# Mutating a minibinder against a SnoaL-like domain-containing protein

Target, a SnoaL-like domain-containing protein: MTDPQIWRLVEQQAIERMMFEYSYYLDMNDPQNMAALFVDDCEVSYAPNFGAVGIEAYRQTLDGIGTFFKGTSHHNSNIVVDFVSETEADVRSIVLAVHRYTKERPDGILYGQYFDRVVKVEGKWKFKRRELRTTMTTDYHVKASNPIGRLE

Starting binder: SRKMKLTEDERDDLLFIIIAGEPATTSALYRIKKSGKKASDKEVKRLESILAKLKELKEELKQ

In silico complex, binder last:
């Protein structure tokens, strides 16, 4: 990297890719690839009483996704990367998460913020810490439709 | 039978609490390992016993 401005652009795009992969793997219910985005001594917090310290505990949090959700759609945006060093950054972002439950209940939408610490390990950015702060949630009613015009 | 009688909603609420409790217990054991101070064998064994019971209850409630 010969230009610091080019370096920042490249590294910010790599961090953004990792964050989008997180949303993709989460929606695919892919715990192996999700865990691969985190370092062994990671810390996560989803709510005051729901989180994990260390990769083993993090993997356990992933078991619930398939149990309670029949589908999710995570949308990560408004990403702000503040580099602390060439190998460490603080990242703030907004998430909108659509939740469809295995039980018969209204679908939900979570509006939240991620507060992340990311570290570059062996050329790859990984999450060291991820904190979700929920701003609000809503219920919504899915409108019945024939999505592709089939007779049945 | 020794099973609790639960409504379906109560079963699901309890299952969610257990699914959150399992990683919390594993996190507590991880913190002890990383603290640099040795916790008592009794405290570690208590947490390991709780973790095993949480896993058992989780599987029971999933049925």
């Amino acid at each position: 990297m010969t230009d610091p401005q080019i370096w920042r652009l490249v590294e910010q795009q790599a961090i953004e890719r990792m964050m989008f992969e997180y949303s993709y793997y989460l929606d695919m219910n892919d715990p192996q690839n999700m865990a691969a985005l985190f370092v062994d001594d990671c810390e996560v917090s989803y709510a005051p009483n729901f989180g994990a310290v260390g990769i083993e505990a993090y993997r356990q949090t992933l078991d619930g996704i398939g149990t309670f959700f029949k589908g999710t759609s995570h949308h990560n945006s408004n990403i702000v990367v503040d580099f602390v060093s060439e190998t460490e950054a603080d990242v703030r972002s907004i998430v909108l998460a659509v939740h469809r439950y295995t039980k018969e209940r209204p679908d939900g939408i979570l509006y939240g913020q991620y507060f992340d610490r990311v570290v570059k390990v062996e050329g790859k950015w990984k999450f060291k810490r991820r904190e979700l702060r929920t701003t609000m949630t809503t219920d919504y009613h899915v409108k019945a439709s024939n999505p592709i015009g089939r007779l049945e | 039978s020794r099973k609790m009688k639960l409504t379906e909603d109560e079963r699901d609420d309890l299952l969610f609490i257990i699914i959150a409790g399992e990683p919390a217990t594993t996190s507590a054991l991880y913190r002890i390992k990383k603290s640099g101070k040795k916790a008592s064998d009794k405290e570690v064994k208590r947490l390991e016993s709780i973790l095993a019971k949480l896993k058992e209850l989780k599987e029971e409630l999933k049925q």

All structures and binding changes described here were predicted by a computational model, not observed in experiments.

## Candidate 1: S27->M/K58->A

Under S27->M/K58->A, the predicted interface became far weaker than in the starting design, which remained the running best. Binder S27, on helix 1, had hydrogen-bonded to the backbone of target V53, while binder K58, on helix 2, had formed a salt bridge with target D63. Neither replacement side chain can make those bonds, which may explain why the model could not place the variant reliably.

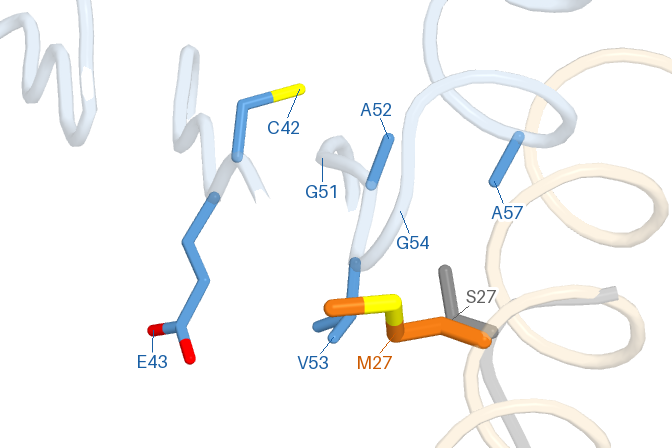
S27->M laid onto the earlier pose, with the old side chain gray, the new one orange and target residues including A52, V53 and G54 blue. Throughout, dashed lines are the polar contacts of just the one model drawn; the description keeps to bonds found in a majority of the models.

## Candidate 2: A20->I/E48->K

With A20->I/E48->K, affinity was expected to increase, and both mutations were carried forward. Binder residue 20 lay against target F50 before and after, but the larger isoleucine plausibly covered the aromatic ring better. Binder residue 48, on helix 2, made no lasting target contact in either form, though an indirect contribution remained possible.

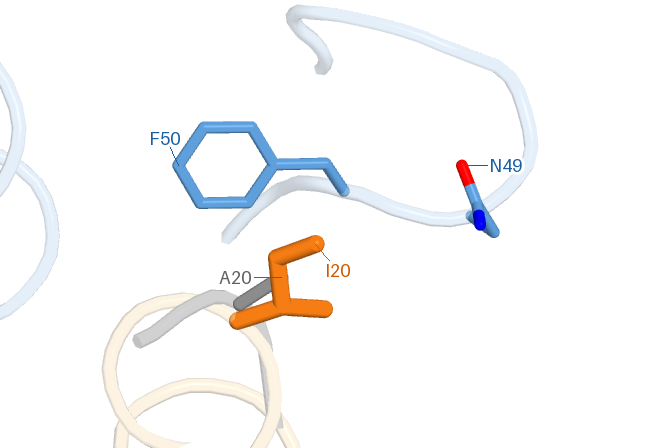
A20->I beside target N49 and F50.

## Candidate 3: D13->E/T26->I/S27->A/R31->E

The model estimated that D13->E/T26->I/S27->A/R31->E greatly diminished binding. In the running best, binder T26 and S27 hydrogen-bonded to target Q60 and the V53 backbone, respectively. Binder R31 leaned on target V53, and binder D13 grazed target K103. The variant had no dependable pose. Removing both hydroxyls was a plausible cause, inseparable here from the charge reversal at 31.

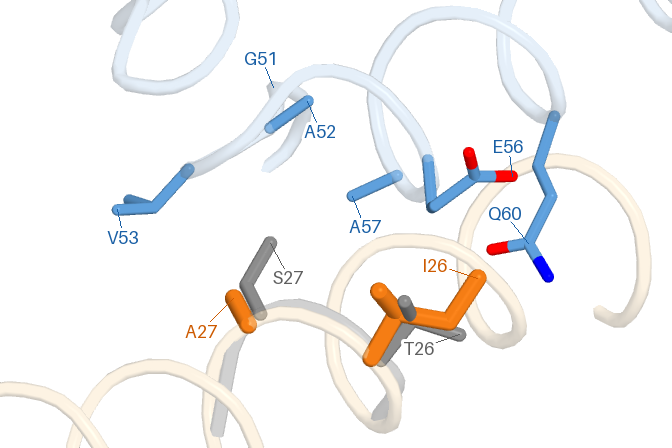
T26->I/S27->A laid onto the earlier pose, near target V53, E56, A57 and Q60.

## Candidate 4: E22->Y/R31->A

For the mutant E22->Y/R31->A, predicted binding was sharply diminished. Binder E22 had rested against target Q60, and binder R31 against target V53. Tyrosine removed a negative charge close to target D63, which might seem helpful, yet no convincing complex emerged. Either the bulky ring or the shortened side chain at 31 could have been responsible.

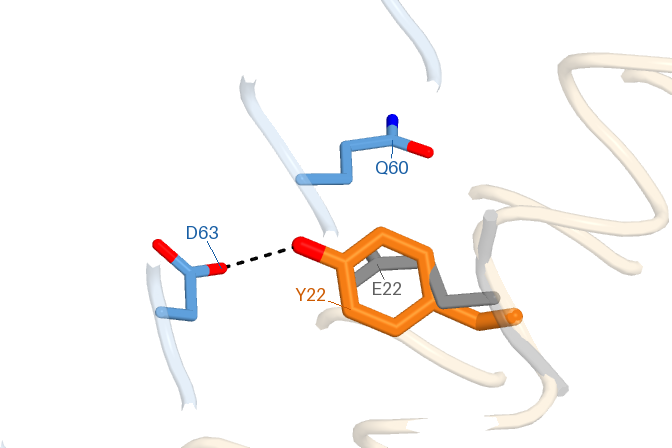
E22->Y beside target Q60 and D63.

## Candidate 5: D9->Q/T26->Y

Against the running best, the D9->Q/T26->Y variant was predicted to bind far more weakly. Binder D9 had only brushed target K103, whereas binder T26 had nestled among target E56, A57 and Q60. The new contacts were uncertain, but a large ring probably fitted poorly where threonine had held its hydroxyl close to the helix.

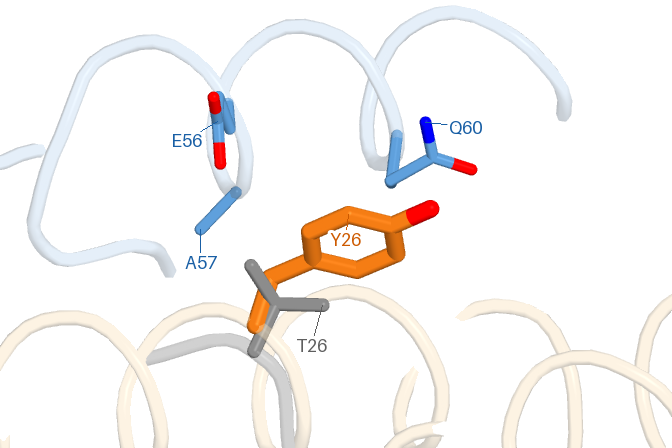
T26->Y among target E56, A57 and Q60.

## Candidate 6: D12->H/A28->E

Introduced into the binder, D12->H/A28->E improved the computed affinity, and both mutations joined the running best. Binder D12 had lain against target K103. Histidine kept that contact, reached target F68 and hydrogen-bonded to target T102. Its ring can both pack and hydrogen-bond, which may suit this mixed aromatic and polar patch. Binder residue 28 stayed off the interface, but its contribution was not tested separately.

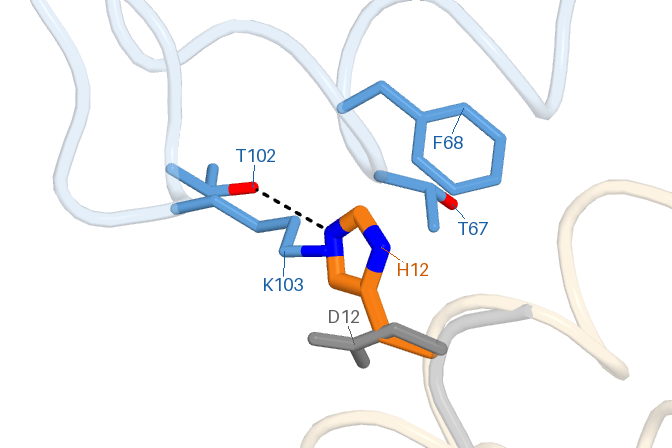
D12->H near target T67, F68, T102 and K103.

## Candidate 7: G21->A/R31->K/K42->A/E59->K

Under G21->A/R31->K/K42->A/E59->K, the modelled interface became stronger, and this variant became the running best. Binder K31 touched target V53 as arginine had, and the other mutated positions had no stable target contact before or after. Binder E22 gained a hydrogen bond to target Q60. Alanine favors helices more than glycine does, so A21 may have steadied its neighbor, although no single mutation could be credited.

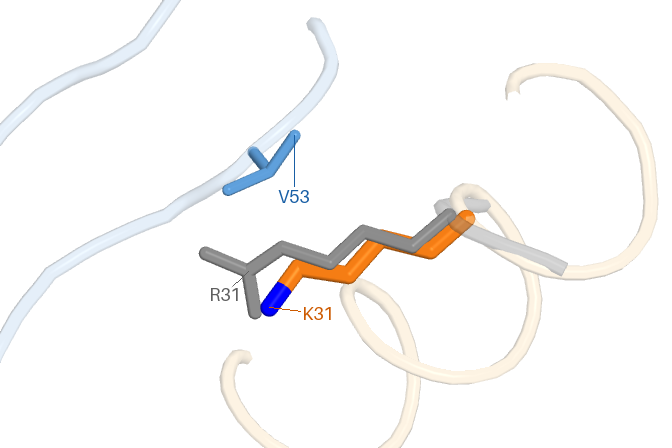
R31->K beside target V53.

## Candidate 8: F16->I/E22->D

With F16->I/E22->D, affinity was expected to fall steeply. Binder I16 kept phenylalanine's contact with target F68 and added target T67, but binder I19 lost touch with that F68. Binder D22, a methylene shorter than glutamate, still met target Q60 but no longer hydrogen-bonded to it. Shape and reach apparently mattered even when hydrophobic character and charge were conserved.

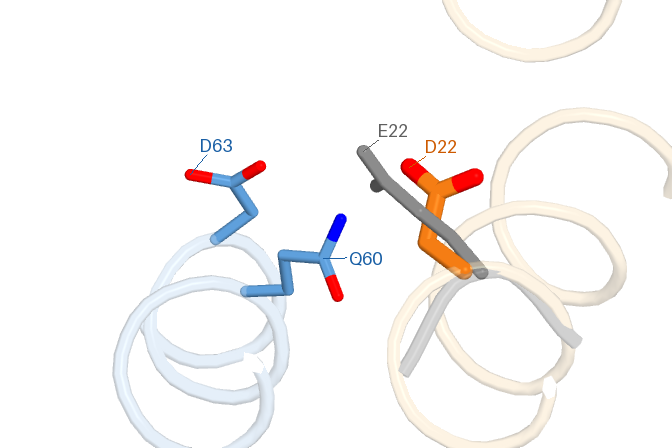
E22->D near target Q60 and D63.

## Candidate 9: T26->V/Y30->K

The model estimated that T26->V/Y30->K severely reduced binding, and it found no trustworthy pose. Valine resembles threonine in shape but lacks the hydroxyl suited to bonding with target Q60. Binder Y30 had covered target D41, V53 and G54. Lysine might complement that aspartate's charge, but it offers no flat ring, so both mutations could have hurt.

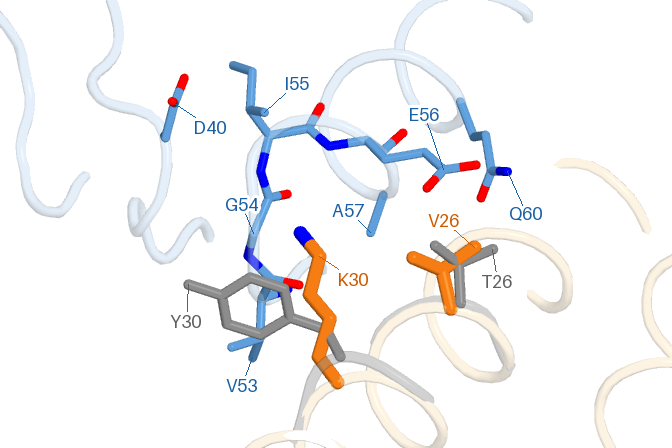
T26->V/Y30->K laid onto the earlier pose, near target V53, G54, E56 and Q60.

## Candidate 10: H12->E/I20->Q/E22->K/P23->S

For the mutant H12->E/I20->Q/E22->K/P23->S, computed binding was greatly diminished. Binder E12 stayed against target K103 and hydrogen-bonded to target T102, a bond H12 no longer showed in the running best. Binder S23 traded proline's packing against target A57, Q60 and T61 for hydrogen bonds to target G51, A57 and Q60.

Meanwhile, binder K22 lost the hydrogen bond to target Q60, binder Q20 set a polar group against target F50, and binder I19 left target G64. New hydrogen bonds must compete with water, and these probably failed to repay the lost packing.

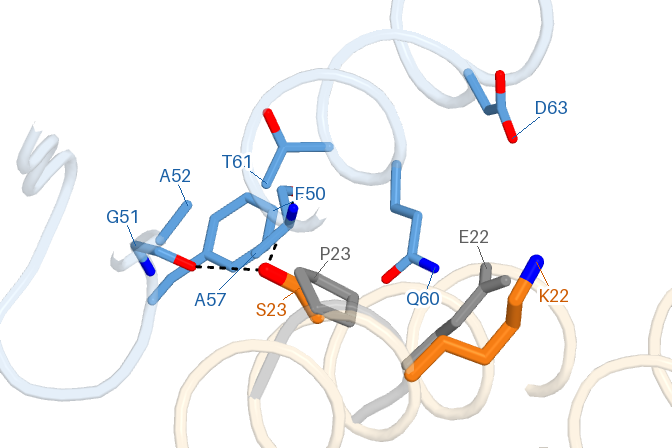
E22->K/P23->S near target G51, A57, Q60, T61 and D63.

## Candidate 11: S27->Y/K62->Y

Compared with the running best, the S27->Y/K62->Y variant was predicted to bind much more weakly, and its placement was unresolved. Binder K62, on helix 2, had merely skimmed target D63 and T67. Suspicion therefore fell more on binder position 27, where tyrosine could hardly reproduce serine's close approach to the backbone of target V53.

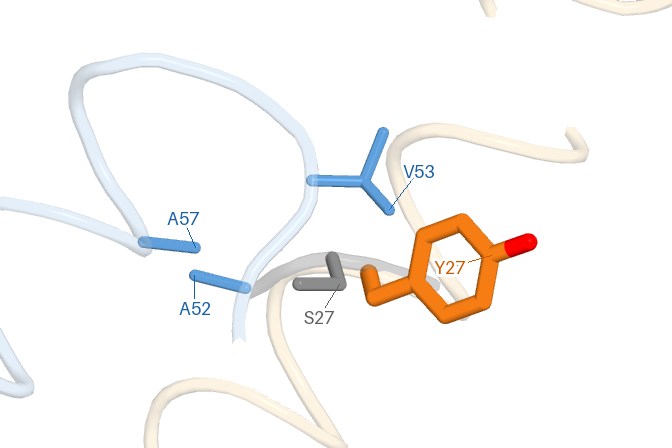
S27->Y beside target A52, V53 and A57.

## Candidate 12: H12->E/T26->V/Y30->Q/K58->I

Introducing H12->E/T26->V/Y30->Q/K58->I badly compromised the predicted affinity. Besides changing a neighbor of target K103, it removed the binder's hydroxyl facing target Q60, its ring over target V53 and its charge paired with target D63. The losses may have added up, but without a reliable structure they could not be apportioned.

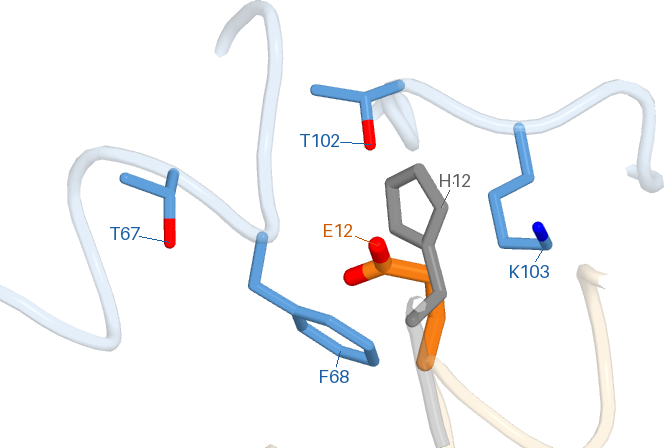
H12->E near target F68, T102 and K103.

## Candidate 13: E22->Y/P23->L

Under E22->Y/P23->L, the computed interface became far weaker, and the binder shifted. Binder Y22 lost glutamate's hydrogen bond and took over proline's former partners, target A57, Q60 and T61, while binder L23 met target T61 and F68. Binder H12 and F16 gained contacts around target T67, but binder I20 left target F50, and binder T26 left target E56 and A57. The larger pair seemingly did not fit the original arrangement.

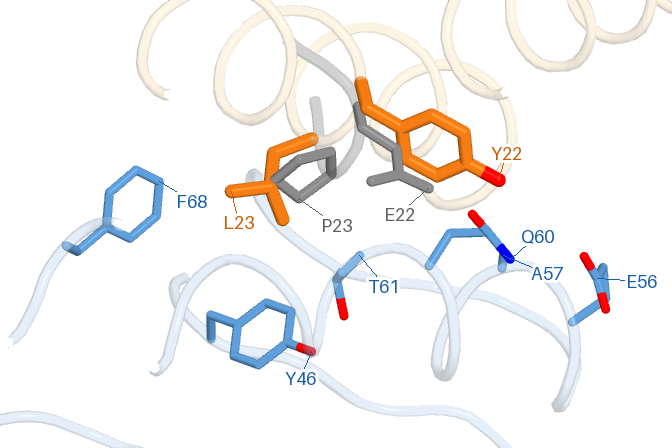
E22->Y/P23->L near target A57, Q60, T61 and F68, with the old binder laid onto the new pose.

## Candidate 14: I20->F/E22->V

With I20->F/E22->V, affinity was expected to decrease. Binder F20 still met target F50, and binder V22 still touched target Q60, though without the hydrogen bond. That loss may have outweighed relief from repulsion by target D63, or phenylalanine may have fitted less well than isoleucine.

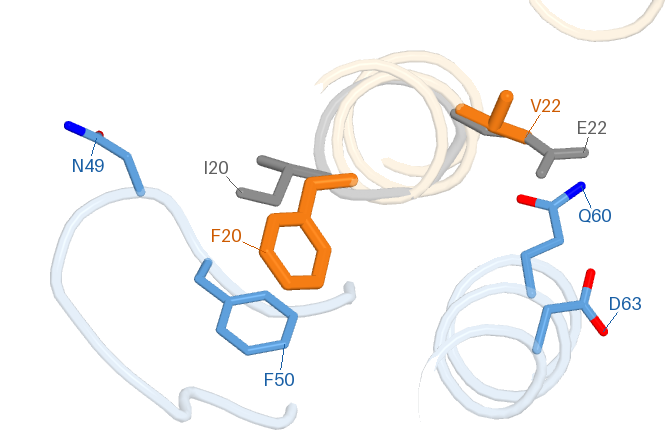
I20->F/E22->V near target F50, Q60 and D63.

## Candidate 15: I20->A/K31->R

The model estimated that I20->A/K31->R, which restored two starting residues, diminished binding. Their respective partners remained target F50 and V53, so the contacts alone did not explain the drop. Taken with candidate 2, it suggested a benefit from isoleucine's larger nonpolar surface, although neither comparison isolated it.

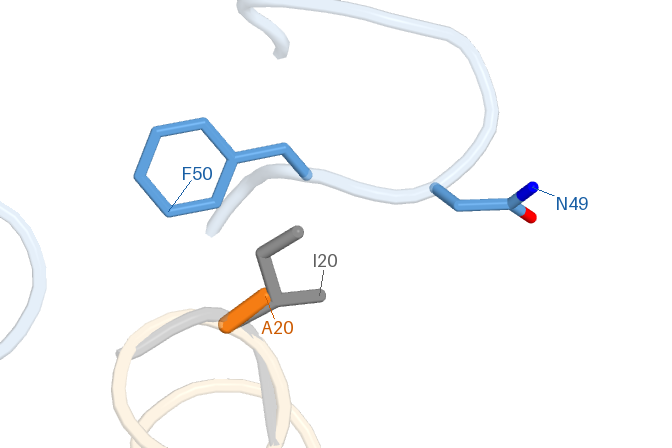
I20->A beside target N49 and F50.

## Candidate 16: E22->S/P23->F/S27->M/Y30->N

For the mutant E22->S/P23->F/S27->M/Y30->N, predicted binding dropped drastically, and the model settled on no clear pose. Compact binder residues facing target A57 and V53 became bulky, while the glutamate reaching target Q60 and the ring covering target D41 became smaller. This probably spoiled the match in shape along helix 1.

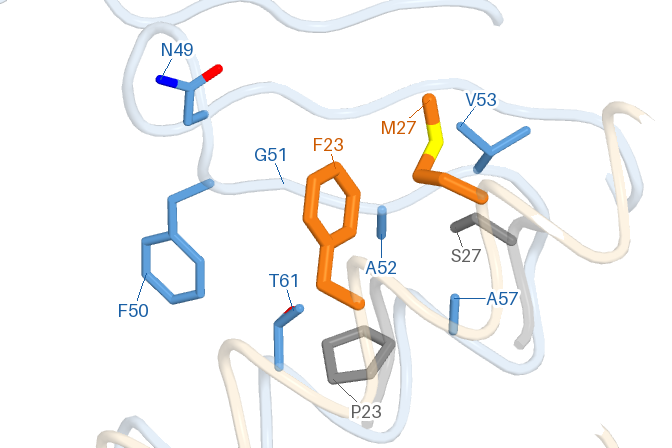
P23->F/S27->M near target F50, V53, A57 and T61.

## Candidate 17: H12->E/I19->D/T26->E/S27->T

Relative to the running best, the H12->E/I19->D/T26->E/S27->T variant was computed to bind far more weakly, with no credible pose. Binder I19 had lain across target D63, G64, T67 and F68, and binder T26 beside target E56. Acids at these binder positions would likely face repulsion and a cost for shedding water. The mutations facing target K103 and V53 may also have contributed.

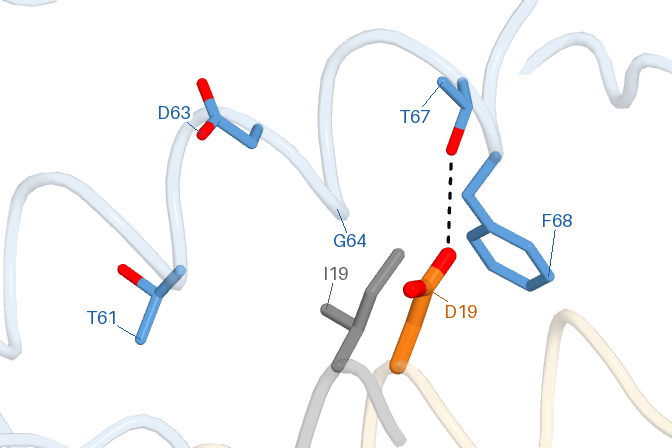
I19->D among target D63, G64, T67 and F68.

## Candidate 18: M4->F/E8->D/H12->D/I20->T

Once introduced, M4->F/E8->D/H12->D/I20->T lowered the modelled affinity. Binder loop residue 4 stayed clear of the target, and binder D8 came just within reach of target K103. Binder D12 added a salt bridge to that lysine, but binder D13 lost its own, suggesting little net gain. Binder T20 still touched target F50, presumably with less nonpolar surface than isoleucine.

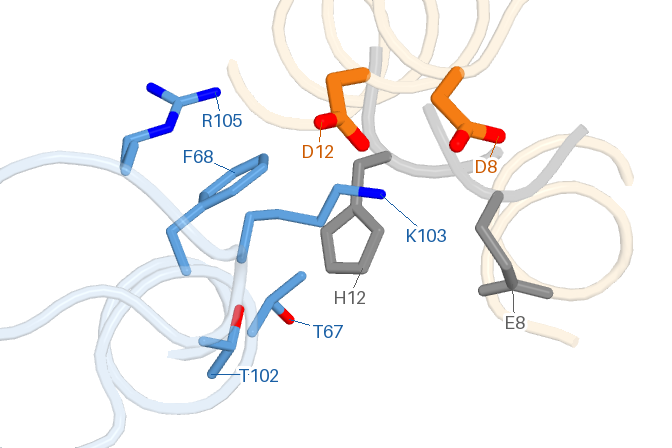
E8->D/H12->D near target T102, K103 and R105.

## Candidate 19: E22->R/Y30->F

Under E22->R/Y30->F, the predicted interface became weaker. Binder R22 formed a salt bridge with target D63 but gave up the hydrogen bond to target Q60. Binder F30 retained tyrosine's contacts with target D41, V53 and G54. The exchange of bonds may have been unfavorable, or the missing tyrosine hydroxyl may have mattered in a way the contacts did not show.

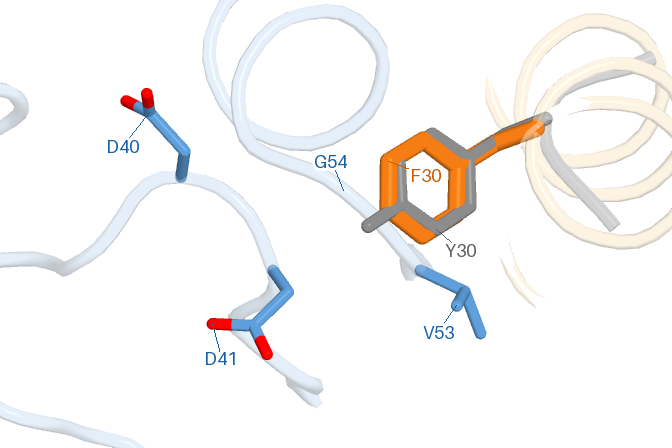
Y30->F beside target D41, V53 and G54.

## The resulting design

Candidate 7 was the best overall, with far better predicted binding than the start. It carried D12->H/A20->I/G21->A/A28->E/R31->K/K42->A/E48->K/E59->K, and its interface was modelled with confidence.

Final binder: SRKMKLTEDERHDLLFIIIIAEPATTSELYKIKKSGKKASDAEVKRLKSILAKLKELKKELKQ

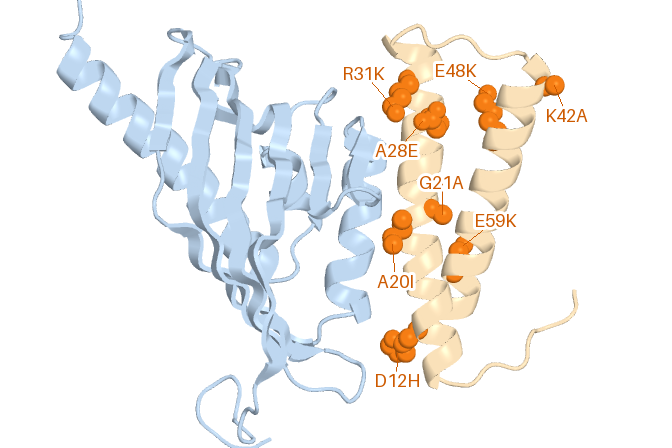
The final complex, with the target pale blue, the binder pale orange and side chains that differ from the start as orange spheres.

## What this target wants from a binder

The predictions favored an interface carried by helix 1, with a nonpolar patch formed by binder L15, F16 and I19 around target T67 and F68, and binder I20 against target F50. Further along, they favored compact side chains: binder P23 against target A57, Q60 and T61, then binder T26 and S27 hydrogen-bonding to target Q60 and the V53 backbone. Glutamate at binder position 22 also bonded to target Q60, and every candidate replacing it fared worse, despite the like charge on target D63.

At the edges, the preferred design placed binder H12 and acidic D13 by target K103, aromatic Y30 and long-chained K31 over target V53, and basic K58 opposite target D63.

Because mutations always came in groups, these preferences remain inferences. The predictions argued against bulk at binder positions 23, 26 and 27, polar residues at 19 and 20, and loss of the ring at 30. Most consistently, they favored leaving binder T26 and S27 alone, since every candidate that changed either lost its well-defined pose.